# Antibody Fv design against a cyanobacterial aminotransferase

This site asks a binder to cover exposed aromatic and aliphatic side chains while also satisfying the charged groups around them. The target comes from a class I/II-fold, pyridoxal phosphate-dependent aminotransferase of Cyanophyceae. All structures and outcomes here are computed, not measured.

Target: MSVYQNRRNIIVEGLQSLGWPIEPPKAILYIWVPVPKGYTSTEFVTLLLEKCGPIVPPGNGSGAAGESFFRIALTVADERMHEAIQRIRDAEIRYEA

Starting Fv: VH: QVKLVQSGAEVKKPGASVKVSCKASGYTFDYYIIAWVRQAPGQGLEWIGEIFVAAGAPNYAQKFQGRATMTADTSTSTVYMELSSLRSEDTAVYYCARLPYSDSDTEVWGQGTTVTVSS VL: DIQMTQSPSSLSASVGDRVTITCQASQDIDDMLNWYQQKPGKAPKLLIYYADNLESGVPSRFSGSGSGTDYTFTISSLQPEDIATYYCQQHDLDSATFGGGTKVEIK

Computed backbone of the complex, before any changes:
Amino acid sequence: MSVYQNRRNIIVEGLQSLGWPIEPPKAILYIWVPVPKGYTSTEFVTLLLEKCGPIVPPGNGSGAAGESFFRIALTVADERMHEAIQRIRDAEIRYEA
Amino acid sequence: QVKLVQSGAEVKKPGASVKVSCKASGYTFDYYIIAWVRQAPGQGLEWIGEIFVAAGAPNYAQKFQGRATMTADTSTSTVYMELSSLRSEDTAVYYCARLPYSDSDTEVWGQGTTVTVSS
Amino acid sequence: DIQMTQSPSSLSASVGDRVTITCQASQDIDDMLNWYQQKPGKAPKLLIYYADNLESGVPSRFSGSGSGTDYTFTISSLQPEDIATYYCQQHDLDSATFGGGTKVEIK
Repeated sequence: MSVYQNRRNIIVEGLQSLGWPIEPPKAILYIWVPVPKGYTSTEFVTLLLEKCGPIVPPGNGSGAAGESFFRIALTVADERMHEAIQRIRDAEIRYEA
Repeated sequence: QVKLVQSGAEVKKPGASVKVSCKASGYTFDYYIIAWVRQAPGQGLEWIGEIFVAAGAPNYAQKFQGRATMTADTSTSTVYMELSSLRSEDTAVYYCARLPYSDSDTEVWGQGTTVTVSS
Repeated sequence: DIQMTQSPSSLSASVGDRVTITCQASQDIDDMLNWYQQKPGKAPKLLIYYADNLESGVPSRFSGSGSGTDYTFTISSLQPEDIATYYCQQHDLDSATFGGGTKVEIK
């Protein structure tokens, strides 16, 4: 399994375990992840930086349907990806539509 | 089936703008990235940029920053690429492509749109 | 921006030959490299993604390898239908870059 497939799987499986309805991307080095209900994309990215540090770099936007998204880059080492997921879990952050 | 259908050929004068459309069908439009690639006659492929449709969030190659504008209209399942201040060097076939969302997807390309810039 | 140097720019080979095309990136791209085939008058077709993953429906004679800055595309036994131009592409967070292309012809 390539370095990026492993990193992808760590973050995608971690976010899925927290309720996110996402699938692993095929040929792309980042994923667009929907922001949980009750947050703007800016608010949620700020929360993630506070809880997880800069290991989940920002990237966000909102579409015409009103759904907000943030971006996770797949360029971070495996142990930092595991740590990011654990910090999100410990902060009791979950995806709710 | 998944299809991307592009608008027809355009002939423009230097200094004008062109807006190429890319209409998607056969899949859930919002959650995909649409890339734009062009190819001048006898030349290689050139990436212009891409847009994540759901977020309305485009990225442009440095060369096209300030001249290219990508937008998406979810109500019509259509992505647009507008290129301003046209020059003869912008003569090319312009392609849109839907990038895969998951391991079960394939990359799908539009048929191409010929843009000719001449005086 | 990352620069992609693809070589050779063209080649001729016989049916059944092993064909090798290379791409070198200006910096480590961590396997973020795709390979495309383009036949005259057609849109490009993705063959290989993430350096070595074969796209669905692509014949097994096509393969990719490499890491870091150096990547290789191989056709193990060239067929007449493989006449095309091949491009590598690096695609990162905010941009993508194609190599210059390699035109493959049959002798």

H: and L: mark the binder's heavy and light chains, and unprefixed residues belong to the target. Numbering is sequential along each chain rather than following an antibody scheme.

## Round 1: H:A57F + H:S102G + L:D31E

With these edits, the binder likely ranks above the starting design. In CDR-H3, H:G102 trades serine's hydrogen bond to E23 for a backbone-to-backbone bond with P24. H:F57 meets W32, as alanine did, and position L:31 makes no lasting contact before or after. This round cannot apportion credit, and all three edits carry forward as the running best.

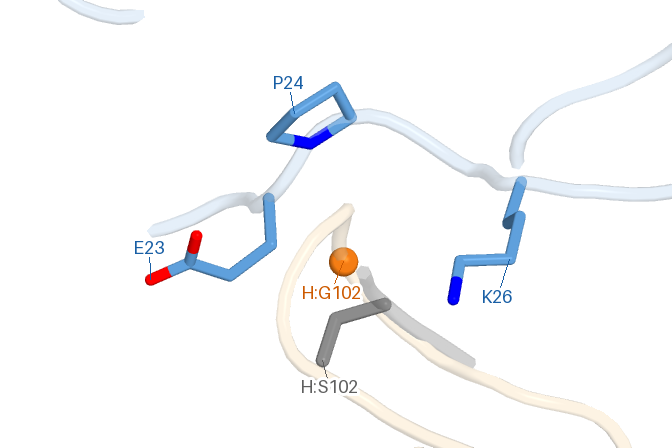
H:S102G beside E23, P24 and K26, with the old side chain gray, the new one orange and target residues blue. Each close-up shows one of several predicted models, with close polar atoms joined by dashes; the text follows the consensus of the predictions, so the two can differ.

## Round 2: H:I33L

The H:I33L variant should bind about as well as the running best. Both isomers rest against Y30, so this CDR-H1 position seems to tolerate shifted branching. Isoleucine stays.

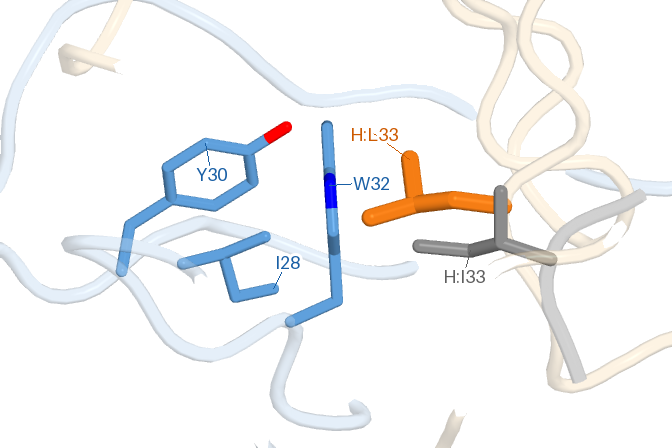
H:I33L with I28, Y30 and W32.

## Round 3: H:E50W

Carrying H:E50W, the binder is predicted to be impaired in binding. Tryptophan in CDR-H2 retains a hydrogen bond to Y30 and adds packing against Y30 and W32. These extra contacts do not explain the loss, and the edit is dropped.

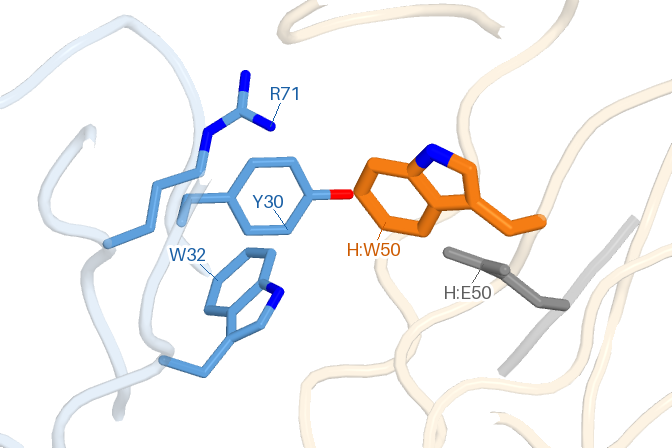
H:E50W with Y30, W32 and R71.

## Round 4: H:Y101S + L:D30N + L:Y49V

Compared with the running best, this combination produces roughly equivalent predicted binding. H:S101 lets go of E23, L:N30 swaps the R7 salt bridge for contact with Y4, and framework L:V49 keeps A27 but loses K26. New light-chain contacts with Q5, A27 and I28 may compensate. None of the edits is kept.

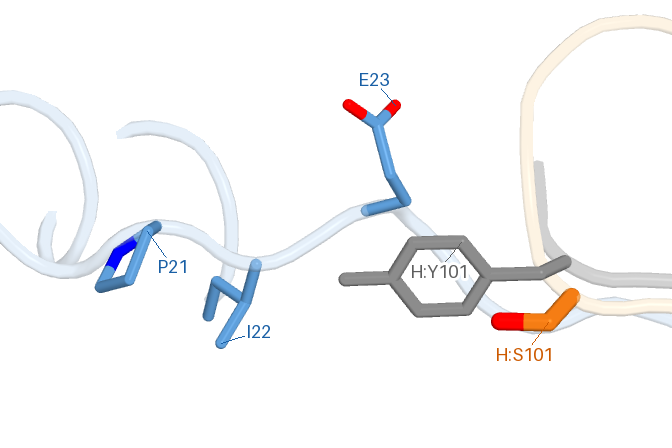
H:Y101S with P21, I22 and E23.

## Round 5: H:F57A

In the model, reverting to H:A57 leaves affinity about unchanged. Alanine still reaches W32, suggesting that the phenyl ring contributed little in round 1. The running best retains H:F57.

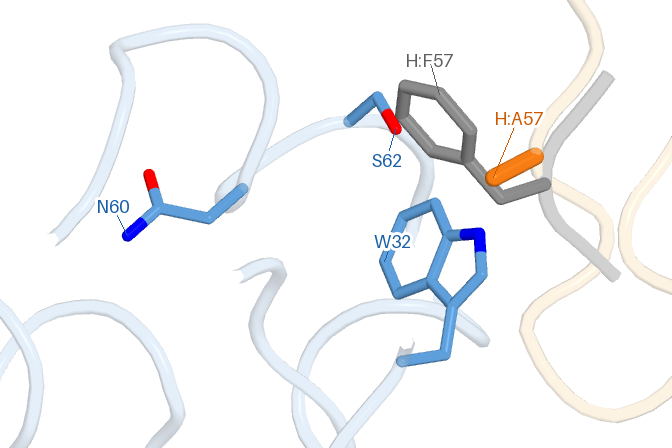
H:F57A with W32, N60 and S62.

## Round 6: H:F52W

H:F52W is predicted to reduce affinity sharply. The original CDR-H2 phenylalanine lies against W32 and F69 on the target's strands, whereas the variant yields no reliable docked structure. The larger indole may not fit this aromatic cluster. H:F52 stays.

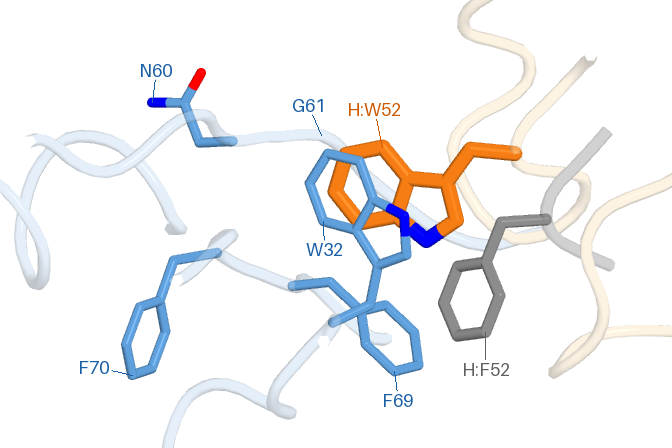
H:F52W with W32, G61 and F69.

## Round 7: H:F57A + H:G102S

With this double reversion, the binder likely ranks below the running best. H:S102 regains E23 but gives up the P24 backbone bond, and L:M32 loses I28. Since H:F57A alone was neutral, serine is the probable cause. Glycine's flexibility may let the two backbones pair, and both reversions are discarded.

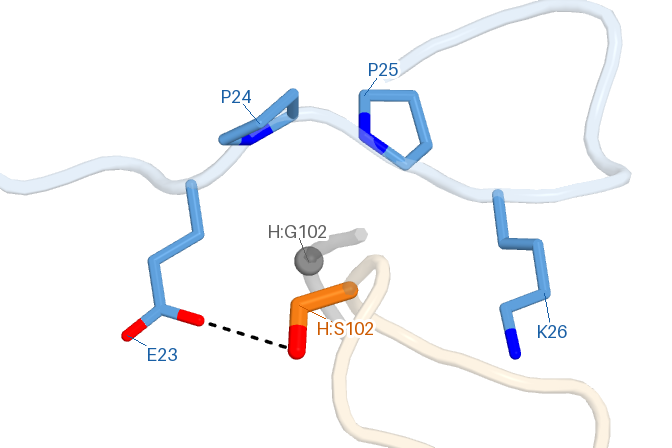
H:G102S with E23, P24, P25 and K26.

## Round 8: L:D30E

The L:D30E variant should bind more tightly than the running best. In CDR-L1, aspartate formed a salt bridge with R7; glutamate instead touches and hydrogen-bonds to Y4 in the same helix. L:N34 also gains a bond to the A27 backbone, and L:Y50 reaches Q5. The extra methylene plausibly helps the light chain settle here. This becomes the running best.

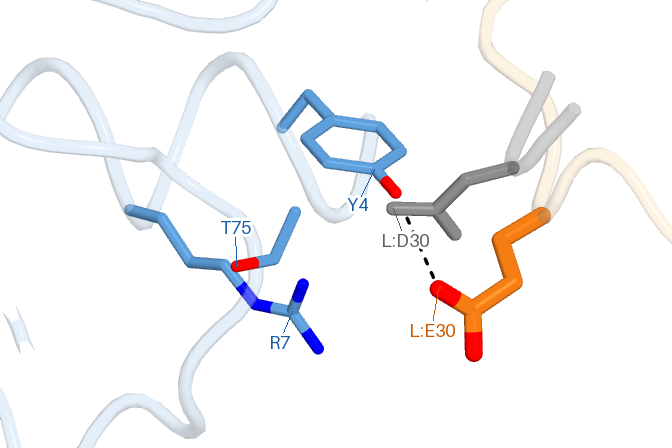
L:D30E with Y4, R7 and T75.

## Round 9: H:E50Y + H:F52W + L:E55T

Carrying these edits, the binder is expected to be severely impaired. They replace partners of Y30, W32, F69 and K26, and no dependable binding mode emerges. H:F52W did as much alone, so little can be inferred about its companions. The set is rejected.

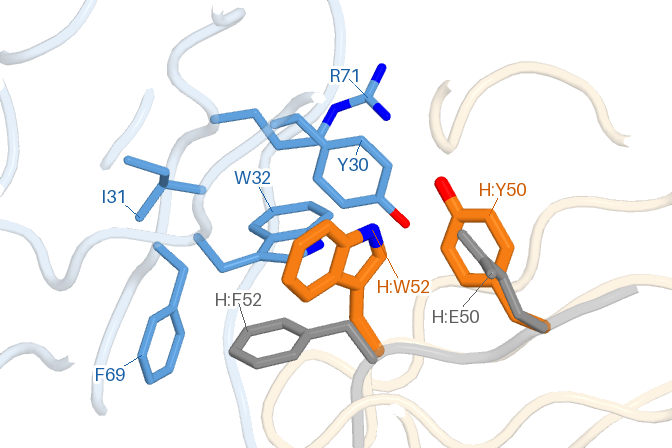
H:F52W and H:E50Y near Y30, W32, F69 and R71, with the variant overlaid on the earlier design's pose.

## Round 10: H:Y31W

H:Y31W produces looser predicted binding than the running best. Tryptophan in CDR-H1 keeps F69 and adds P34, but loses tyrosine's hydrogen bond to E67. Pairing a hydroxyl with that carboxylate appears more valuable than a larger ring. Tyrosine stays.

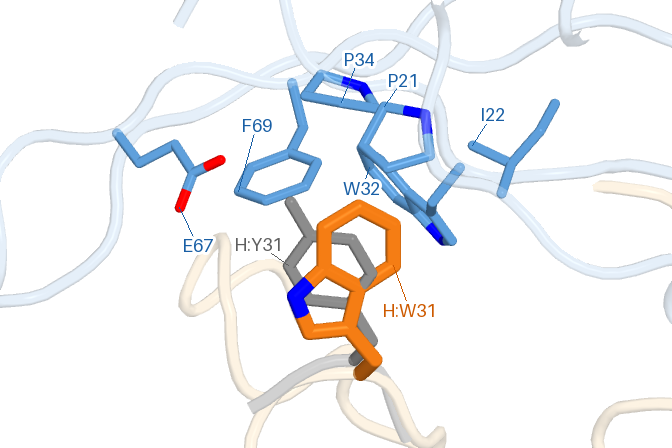
H:Y31W with P34, E67 and F69.

## Round 11: H:F52V + L:E55Q

This pair greatly lowers computed affinity, and the model cannot place the binder with confidence. Valine removes the ring facing W32 and F69, while glutamine removes the CDR-L2 charge that paired with K26. Either loss could matter, and neither edit is kept.

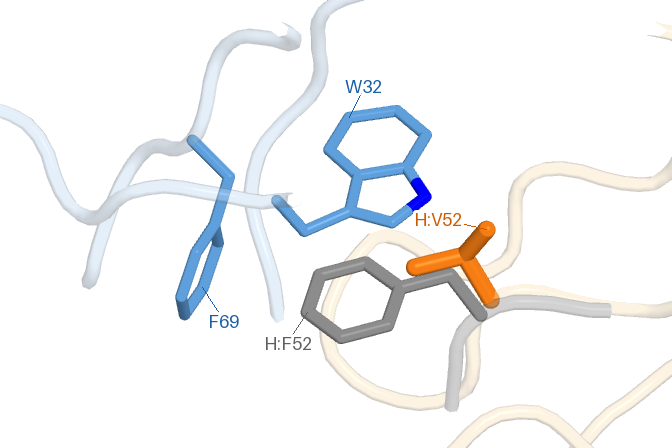
H:F52V near W32 and F69, with the variant overlaid on the earlier design's pose.

## Round 12: H:F52L + H:F57I + L:N34E

Together, these edits are predicted to reduce affinity drastically, leaving the docking uncertain. Two rings beside W32 become aliphatic, and a carboxylate replaces the amide bonded to the A27 backbone. Their effects cannot be separated, though the result fits a preference for phenylalanine at H:52. All are dropped.

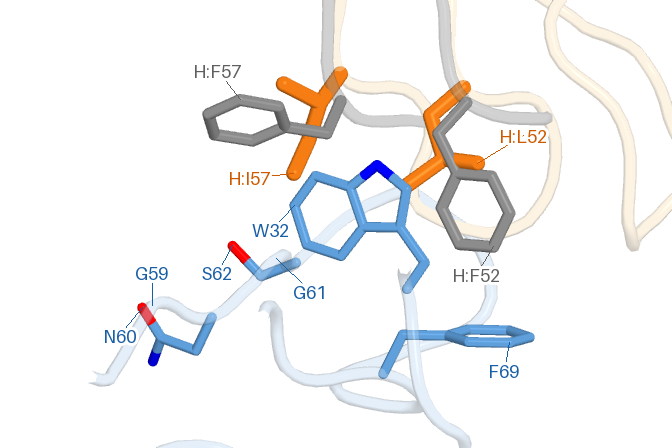
H:F57I and H:F52L with W32, G59 and F69.

## Round 13: L:Y50W

With L:Y50W, the binder likely ranks below the running best. Tryptophan preserves tyrosine's contacts, including the I28 backbone bond, and adds R8. However, L:N53 loses its bond to Q5, L:N34 its packing with A27, and L:E30 its packing with Y4. The bulkier CDR-L2 ring may displace its neighbours, and tyrosine stays.

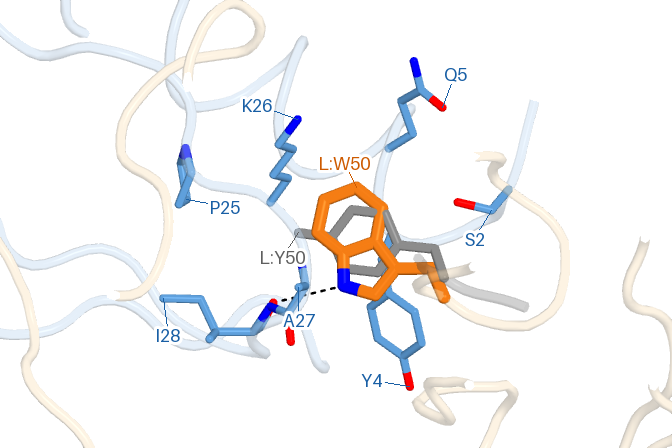
L:Y50W with Y4, Q5, K26, A27 and I28.

## Round 14: H:I33V + H:E50D + L:L93V

This variant should bind less tightly than the running best. Every edit shortens a side chain facing Y30. H:V33 only grazes Y30 and W32, and H:D50 loses the hydrogen bond to Y30. In CDR-L3, L:V93 gives up Y30 and A73 while gaining P57. Poorer coverage of Y30 is a plausible shared cause, and the set is discarded.

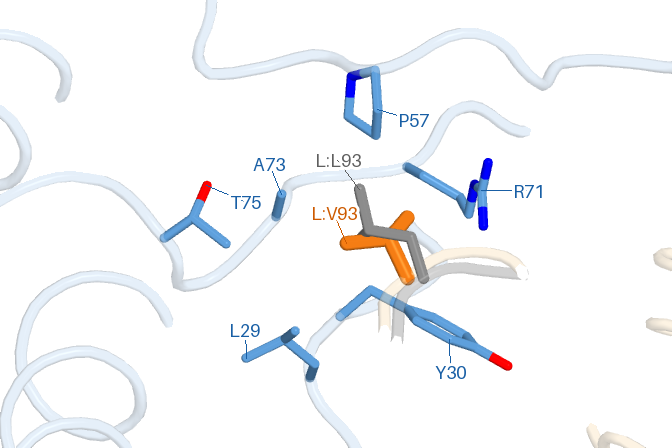
L:L93V with L29, Y30, P57, R71 and A73.

## Round 15: H:E50Y + H:Y101N

Carrying this pair, the binder is predicted to improve on the running best. H:Y50 lies against Y30 and hydrogen-bonds to R71, a link neither glutamate nor tryptophan made. H:N101 gives up tyrosine's hold on I22 and E23, only brushing E23 and P24. The R71 bond may explain the gain, but neither edit is tested alone. Both carry forward.

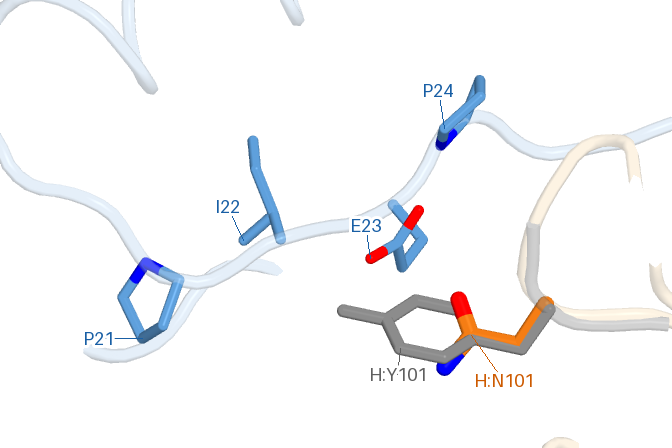
H:Y101N with I22, E23 and P24.

## Round 16: H:A55Q + L:Y49M

These edits produce much looser predicted binding, with no trustworthy model of the complex. The small H:A55 sat against G61 and F69, where glutamine may lack room. Methionine removes the ring that covered K26 and A27. Because L:Y49V was tolerated within round 4's combination, suspicion leans toward H:A55Q, without proof. Neither is kept.

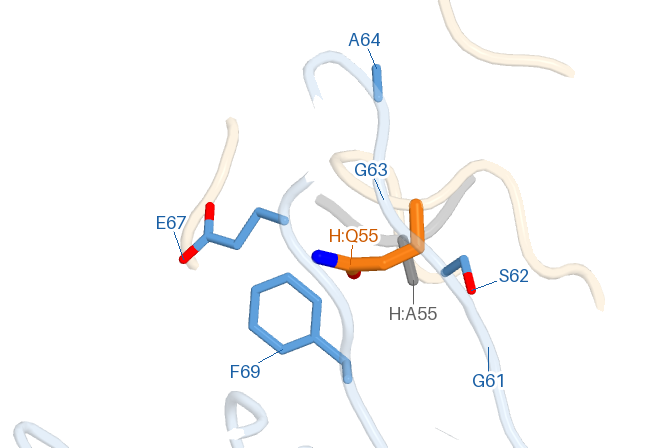
H:A55Q near G61, S62 and F69, with the variant overlaid on the earlier design's pose.

## The final design

The best design overall comes from round 15 and carries H:E50Y + H:A57F + H:Y101N + H:S102G + L:D30E + L:D31E. It is predicted to bind far better than the start, with a confidently modelled interface.

Final Fv: VH: QVKLVQSGAEVKKPGASVKVSCKASGYTFDYYIIAWVRQAPGQGLEWIGYIFVAAGFPNYAQKFQGRATMTADTSTSTVYMELSSLRSEDTAVYYCARLPNGDSDTEVWGQGTTVTVSS VL: DIQMTQSPSSLSASVGDRVTITCQASQDIEEMLNWYQQKPGKAPKLLIYYADNLESGVPSRFSGSGSGTDYTFTISSLQPEDIATYYCQQHDLDSATFGGGTKVEIK

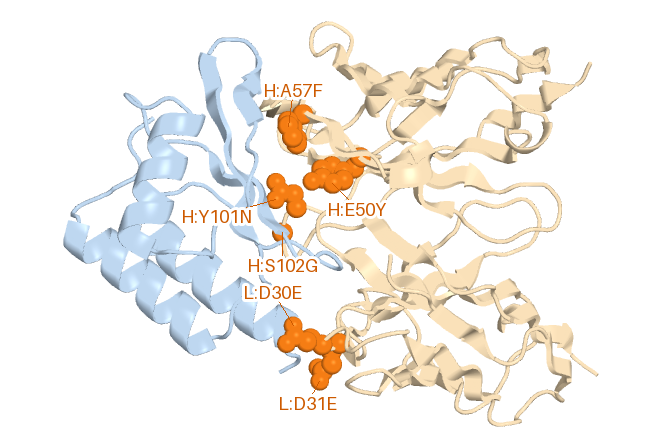
The final complex, with the target pale blue, the binder pale orange and side chains that differ from the start as orange spheres.

## What this target wants

At W32 and F69, the predictions favor phenylalanine at H:52, a small residue at H:55, and tyrosine at H:31 to bond with E67. Around Y30, they favor isoleucine or leucine at H:33, leucine at L:93, and tyrosine at H:50 reaching R71, although several of these preferences rest on combined edits.

Along the target's loop, glycine at H:102 is favored for backbone pairing with P24, while L:N34 and L:Y50 bond to the backbone of A27 and I28. Glutamate at L:30 reaches both Y4 and R7 in the final model. Acidic H:D103, L:E55 and L:D94 complement R8, K26 and R71, though none is tested alone. H:57 and H:101 appear more permissive.

The predictions argue against tryptophan at H:31, H:50, H:52 and L:50, and against shortening the side chains around Y30 together. Added bulk, even when it brings new contacts, is no guarantee of tighter predicted binding.